Target, a TerB family tellurite resistance protein from a Saprospiraceae bacterium: MSELKYSYNEFLGLLLIYIAHVDMEFTEDEREMIKNKIGQNALEKVLADFENMSDFQAFQAILSYKGVYYPTTEQKEEIMTDIKKLFLSDHDFSTLEKETYHFLLNMM

Starting binder, a nanobody (VHH): QVQLQESGGGLVQAGGSLRLSCAVSGITISETLMYWYRQAPGKQRELVAIIADPEHKSYADSAKGRFTISRDNTKNTVYLQMDNLKPEDTAVYYCNARDNRKAYWGQGTQVTVSS

Modelled complex:
Amino acid sequence: MSELKYSYNEFLGLLLIYIAHVDMEFTEDEREMIKNKIGQNALEKVLADFENMSDFQAFQAILSYKGVYYPTTEQKEEIMTDIKKLFLSDHDFSTLEKETYHFLLNMM
Amino acid sequence: QVQLQESGGGLVQAGGSLRLSCAVSGITISETLMYWYRQAPGKQRELVAIIADPEHKSYADSAKGRFTISRDNTKNTVYLQMDNLKPEDTAVYYCNARDNRKAYWGQGTQVTVSS
Repeated sequence: MSELKYSYNEFLGLLLIYIAHVDMEFTEDEREMIKNKIGQNALEKVLADFENMSDFQAFQAILSYKGVYYPTTEQKEEIMTDIKKLFLSDHDFSTLEKETYHFLLNMM
Repeated sequence: QVQLQESGGGLVQAGGSLRLSCAVSGITISETLMYWYRQAPGKQRELVAIIADPEHKSYADSAKGRFTISRDNTKNTVYLQMDNLKPEDTAVYYCNARDNRKAYWGQGTQVTVSS
């Protein structure tokens, strides 16, 4: 990701995709949920980038936005609470997805 | 072909220590998130520790303060140092790596902590 600068919606998309893909069954329901939250254009951009990233690269990209999108604990918790609510409202939050959510919350 | 092989498990008295190793081939651990999980009989598999790099490590609450994840990039090997072991730490411990398309698991190593 040498030149990608994500907007807030694109960053949110990266978080959502990272969590949703962990059980290797990125479902059409999850794809639709993300599309409804961030828009089709942002979804397509972030998915294309994500398919060319390792888990490590995606994780590093998430951390790289701390100063811009979640510099304080309060801003981080607000974003992560919105993500948790979205998963719980639209479909089941799998065990692996929950573990990934908590990992990100601790590391961000 | 990606392979992960755990070793270092065994029987240990409560309060003791063990160091688990995960030898990795087929992927480069310095470019991969590496995980330790465990599964006790009759329980769901649970996360124990994650390492992205020496500055970015995370632990489950049950492991904090007692377990340390680390790695040696030249040996392509991940470690889990387990101190002050308790009977509830008894489980099969698994090393795991994931990318966007596939999860890779080792066969596991048994840790048994006697009281």

The site is largely helical. In the starting design, the binder's Leu33, in CDR1, lies against target Asp55, Phe56 and Phe103. From CDR2, Ile50 and Ser58 meet target Phe103, Ala52 meets Phe56 and Phe59, and His56 reaches Phe59, Leu63 and Met107. Framework Leu47 rests on target Glu99. Residues are numbered sequentially along each chain, not by an antibody scheme, and substitutions always refer to the binder.

All structures here are models, and whether a substitution strengthens, weakens or maintains binding is computed rather than measured. Each variant derives from, and is compared with, the best design so far, called the working design.

## Ser30Gly and Lys57Met

Ser30 (CDR1) grazes target Phe56, and Lys57 (CDR2) grazes target Met107. Following both substitutions, the complex shows essentially unchanged predicted binding. The new residues make the same marginal contacts, suggesting that neither position bears much load. The starting design is retained.

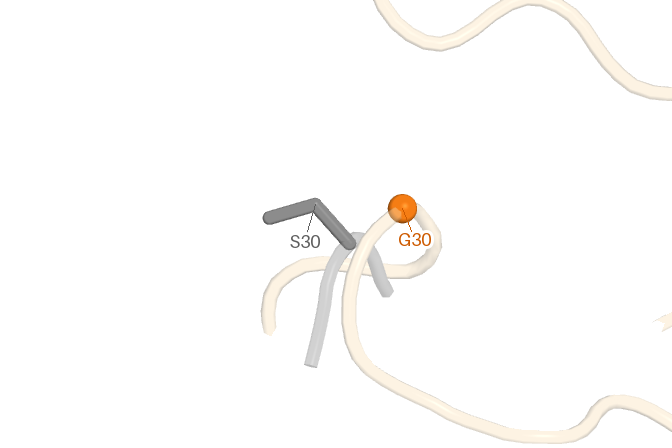
Ser30Gly, with no target residue near enough to draw; close-ups show the old side chain in gray, the new in orange and target residues in blue. In every panel, a dashed line is a polar contact in that particular model; only those that persist from model to model count as bonds in the text.

## Arg101Tyr and Ala103Tyr

Both positions lie in CDR3, where Arg101 brushes target Met24 and Glu51, and Ala103 brushes Met24. The predicted effect, judged against the working design, is a large improvement, and both substitutions are carried forward.

The pose shifts. Tyr101 packs against target His21, Met24, Phe50 and Asp55, and its backbone hydrogen-bonds to Asp55. Tyr103 lies on target Leu96 and hydrogen-bonds to that residue's backbone and to Thr100. Elsewhere, the binder's Tyr35 and Asp53 gain hydrogen bonds to target Thr100 and Gln60, respectively. Tyrosine's broad ring and polar tip probably suit this mixed surface, though the two contributions cannot be separated here.

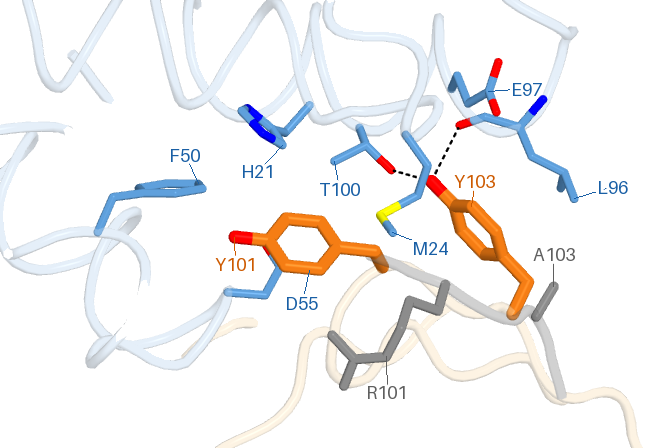
Arg101Tyr and Ala103Tyr with target His21, Met24, Phe50, Asp55, Leu96 and Thr100.

## Arg98Asp and Asn100Ser

In CDR3, Arg98 forms a salt bridge with target Asp55, packs on Asp55 and Thr100, and hydrogen-bonds to the Val22 backbone. Asn100 hydrogen-bonds to the backbone of target Asp55. Relative to the working design, predicted binding deteriorates sharply, and the pair is discarded. No reliable pose emerges. Placing a carboxylate beside Asp55 is a plausible cause, although Ser100 may contribute.

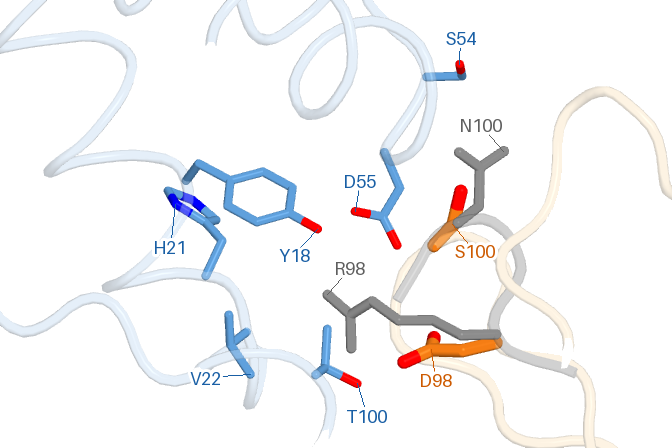
Arg98Asp and Asn100Ser with target Val22, Asp55 and Thr100.

## Asn100Trp

Asn100, with its hydrogen bond to the target's Asp55 backbone, is now replaced alone. The computed effect on binding is about neutral, so the working design stands. Trp100 spreads over target Tyr18, His21, Phe50, Ser54, Asp55 and Ala58, and hydrogen-bonds to Met53 and Asp55. However, the binder's Arg98 loses its bond to target Val22, and Leu33 leaves target Phe103. Gains and losses may simply cancel.

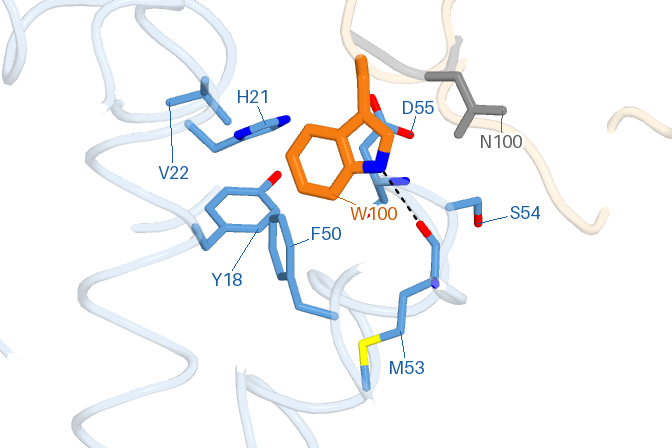
Asn100Trp with target Tyr18, His21, Phe50, Met53, Ser54 and Asp55.

## Ile50Leu and Lys57Pro

In CDR2, Ile50 packs on target Phe103, while Lys57 only skims Phe103 and Met107. Following these substitutions, the modelled complex shows severely impaired binding, and neither is kept. The binder cannot be placed with confidence. Proline may distort the backbone, or leucine's different branching may fit Phe103 poorly.

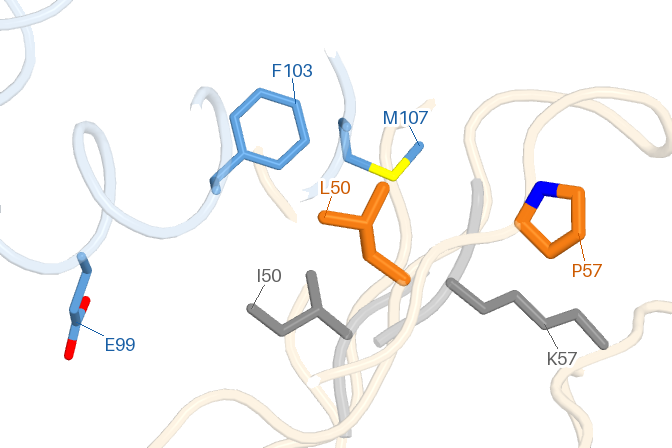
Ile50Leu and Lys57Pro with target Glu99, Phe103 and Met107.

## Arg98Tyr

This substitution removes the arginine that links target Asp55, Val22 and Thr100. The predicted effect on binding is a large reduction, and Arg98 stays. No dependable pose is found. Since an uncharged replacement is enough to do this, the position probably needs arginine's positive charge and hydrogen-bond donors, for which aromatic bulk is no substitute.

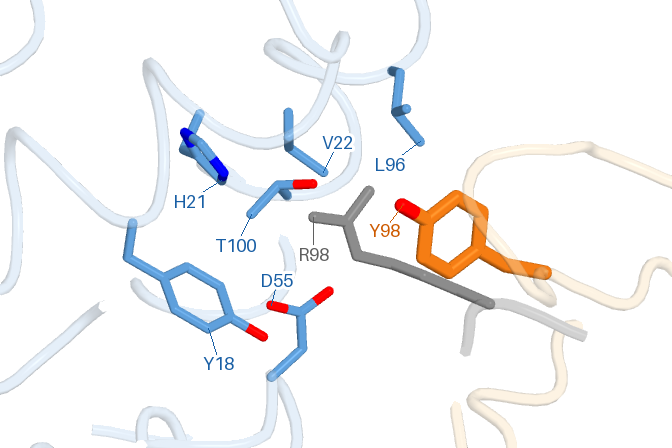
Arg98Tyr with target Val22, Asp55 and Thr100.

## Asn100Asp and Tyr101Arg

Asn100 bonds to the target's Asp55 backbone, and Tyr101 covers target His21, Met24, Phe50 and Asp55. With both replaced, predicted binding deteriorates greatly, leaving the working design in place. Asp100 holds no persistent contact, perhaps being repelled by Asp55. Arg101 packs on His21 and Phe50, bonds to the target backbone and forms a salt bridge with Asp55, but the binder's Tyr35 loses its bond to target Thr100. A new salt bridge evidently need not mean a better interface.

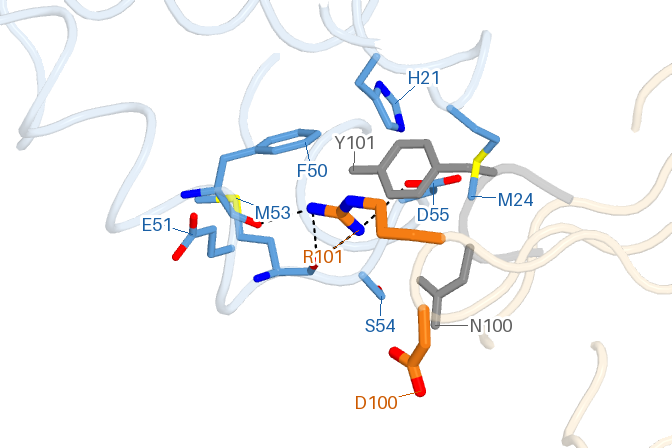
Asn100Asp and Tyr101Arg with target His21, Phe50, Met53 and Asp55.

## Glu31Leu and Arg98Gly

Glu31 (CDR1) has only a glancing contact with target Phe56, whereas Arg98 holds the salt bridge to target Asp55. The computed effect on binding is strongly negative, and the variant is set aside. It yields no credible pose, like the other variants lacking Arg98, which makes that loss the likelier cause.

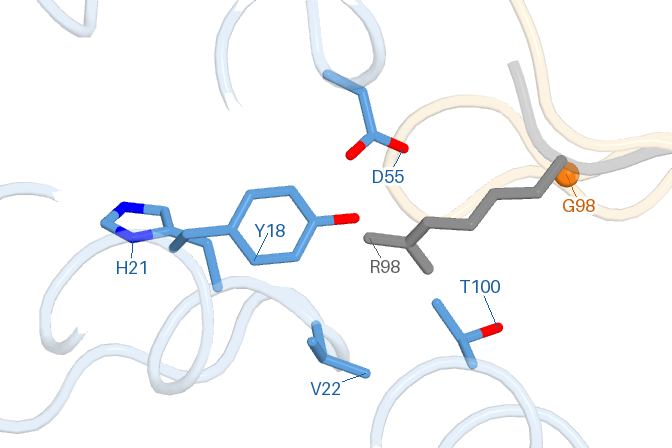
Arg98Gly with target Val22, Asp55 and Thr100.

## Ser30Met and Tyr35Lys

In CDR1, Ser30 lightly touches target Phe56, and Tyr35 hydrogen-bonds to target Thr100. Following the substitutions, predicted binding is greatly impaired, and both are dropped. The pose becomes uncertain. Tyr35Lys is the stronger suspect, because it trades a rigid, hydrogen-bonding ring for a flexible charged chain, but it is not tested alone.

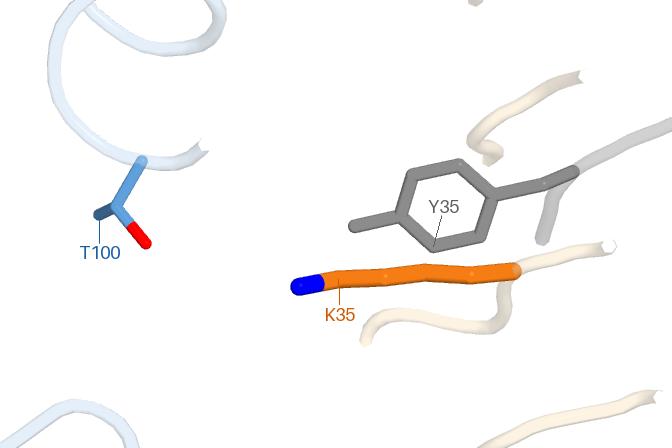
Tyr35Lys with target Thr100.

## Glu31Asn and Tyr103Ala

Glu31 sits at the edge of target Phe56, while Tyr103 packs on target Leu96 and bonds to its backbone and to Thr100. The predicted effect is a large reduction in binding, so the working design is unaltered. Asn31 remains peripheral, and Ala103 packs only on target Met24. A methyl group presumably cannot span the distance to Leu96 and Thr100.

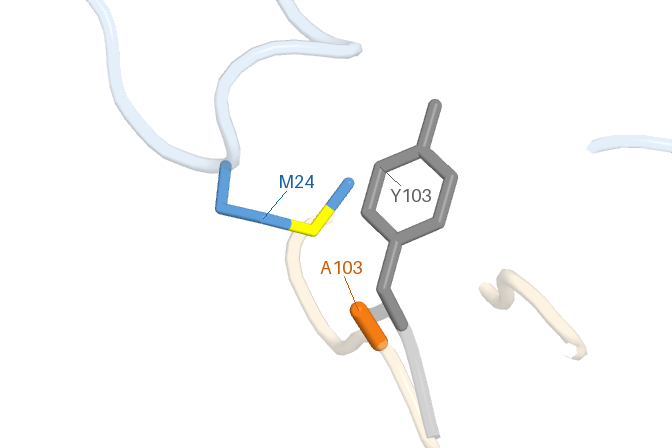
Tyr103Ala with target Met24.

## Glu31Asn and Tyr103Gln

The same two residues are replaced, Glu31 near target Phe56 and Tyr103 against target Leu96 and Thr100. Relative to the working design, predicted binding deteriorates, and the variant is not adopted. Gln103 keeps the packing on Leu96 but neither hydrogen bond. The decline is milder than with alanine, and only position 103 differs between the two variants, suggesting that reaching Leu96 is worthwhile in itself.

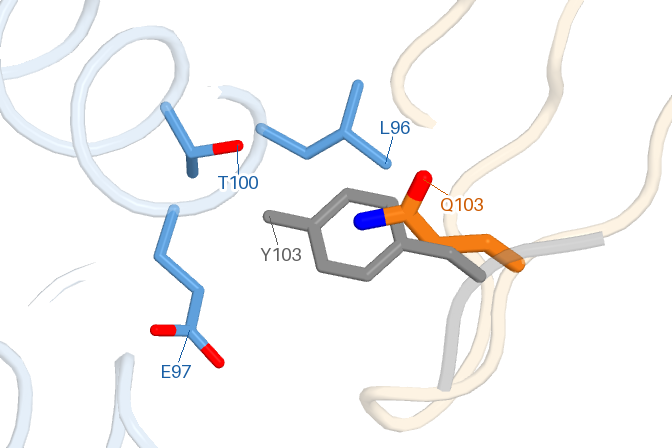
Tyr103Gln with target Leu96, Glu97 and Thr100.

## Asp99His

Asp99, in CDR3, has no lasting contact with the target. The computed effect of Asp99His on binding is positive, and it joins the working design. His99 merely brushes target Asp55, but the backbone of the neighbouring Asn100 gains a hydrogen bond to that residue. Removing a negative charge near Asp55 may let the loop settle more favorably.

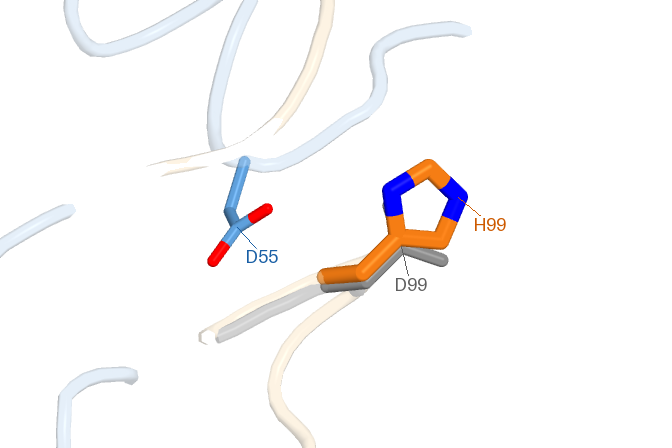
Asp99His with target Asp55.

## Tyr101Glu

Tyr101 packs on target His21, Met24, Phe50 and Asp55, with a backbone hydrogen bond to the last. Following Tyr101Glu, the modelled complex shows much weaker binding, and tyrosine is retained. Glu101 makes only faint contact with target Glu51, and the binder's Asn100 loses its backbone bond to Asp55. Lost ring packing and repulsion from these acidic target residues probably act together.

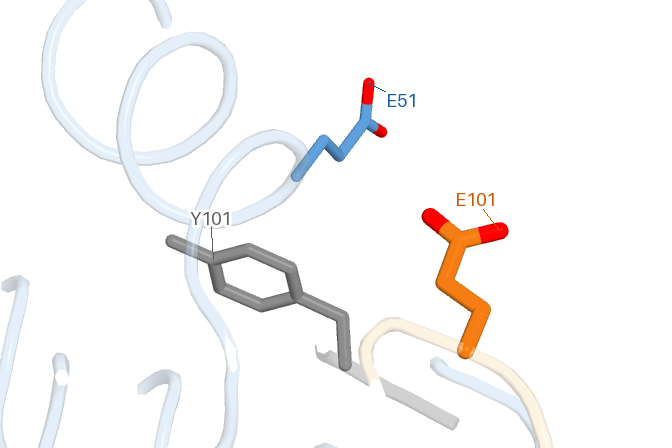
Tyr101Glu with target Glu51.

## Ser30Trp and Asn100Trp

Ser30 grazes target Phe56, while Asn100 now packs on target Ser54 and bonds through its backbone to Asp55. The predicted effect, judged against the working design, is an improvement, and both tryptophans are carried forward.

Trp100 keeps those contacts and adds packing on target Met53. The binder's Tyr101 gains hydrogen bonds to the backbone of target Met53 and Asp55, while leaving His21. Trp30 remains marginal. Because Asn100Trp was neutral earlier, the gain could reflect Trp30, the presence of His99, or their combination with Trp100.

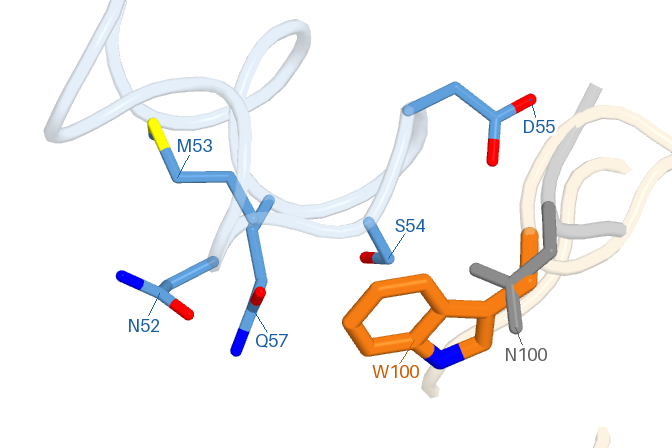
Asn100Trp with target Met53, Ser54 and Asp55.

## Glu31Val

Glu31 again makes only slight contact with target Phe56. With valine in its place, predicted binding deteriorates, so glutamate stays. Val31 actually packs on Phe56, and the contacts do not explain the decline.

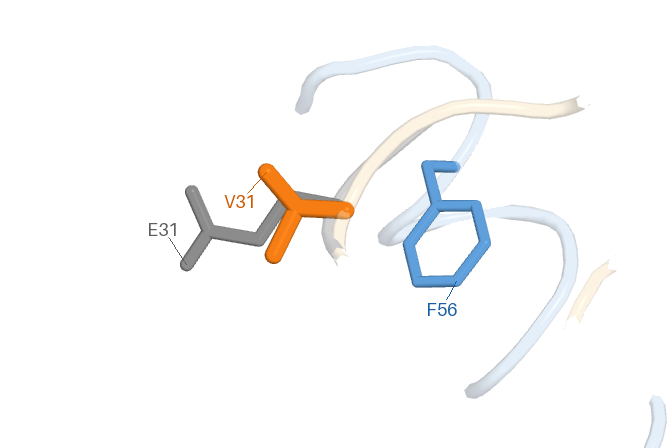
Glu31Val with target Phe56.

## Trp100Asn and Tyr103Phe

Trp100 rests on target Met53 and Ser54, and Tyr103 packs on target Leu96 and hydrogen-bonds to Thr100. The computed effect on binding is negative, and neither substitution is kept. Asn100 preserves the backbone bond to target Asp55 but not the packing. Phe103 of the binder packs on target Leu96 and Glu97 but has no hydroxyl to offer Thr100. Either loss could account for the result.

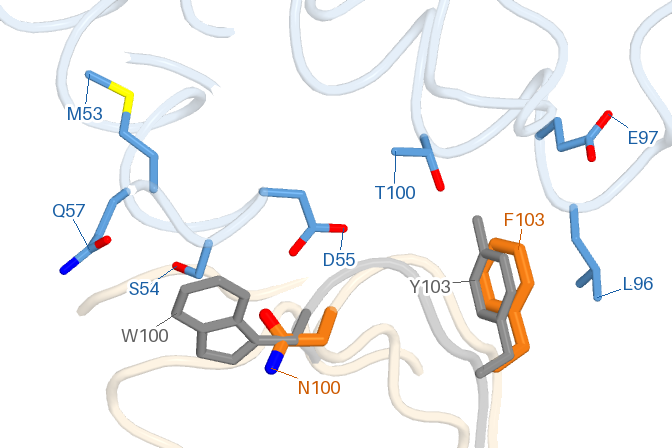
Trp100Asn and Tyr103Phe with target Met53, Ser54, Asp55, Leu96, Glu97 and Thr100.

## Leu33Ala

Leu33, in CDR1, packs against target Phe56, Phe59 and Phe103. Following Leu33Ala, predicted binding is severely impaired, and leucine is retained. No convincing pose remains, probably because alanine is too small to fill the space among the three rings.

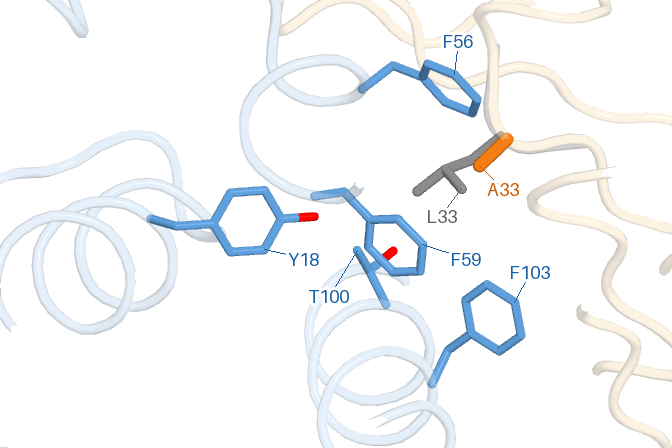
Leu33Ala with target Phe56, Phe59 and Phe103.

## What the target favors

The best design overall carries Ser30Trp, Asp99His, Asn100Trp, Arg101Tyr and Ala103Tyr. It has a confidently modelled interface and is predicted to bind far better than the starting design.

Final sequence: QVQLQESGGGLVQAGGSLRLSCAVSGITIWETLMYWYRQAPGKQRELVAIIADPEHKSYADSAKGRFTISRDNTKNTVYLQMDNLKPEDTAVYYCNARHWYKYYWGQGTQVTVSS

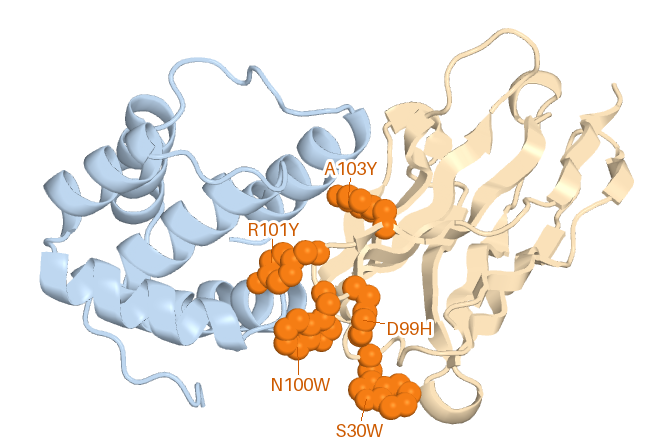
The final complex, with the target in pale blue, the binder in pale orange and side chains that differ from the start as orange spheres.

The predictions favor hydrophobic packing on the target's Phe56, Phe59 and Phe103, supplied by the binder's Leu33 with support from Ile50 and Ala52. Around target Asp55 they favor arginine at binder position 98 for the salt bridge, tyrosine at 101 for packing and hydrogen bonds, and histidine over aspartate at 99. Tryptophan fits at 100, although its benefit is not isolated. Target Leu96 and Thr100 appear best served by rings bearing a hydroxyl, as in the binder's Tyr103 and Tyr35.

The predictions disfavor acidic side chains at binder positions 98 to 101, any tested replacement of Arg98, and shrinking Leu33 or Tyr103. Added contact alone is an unreliable guide, and appears most useful when the binder keeps its hold on both Asp55 and the phenylalanine cluster.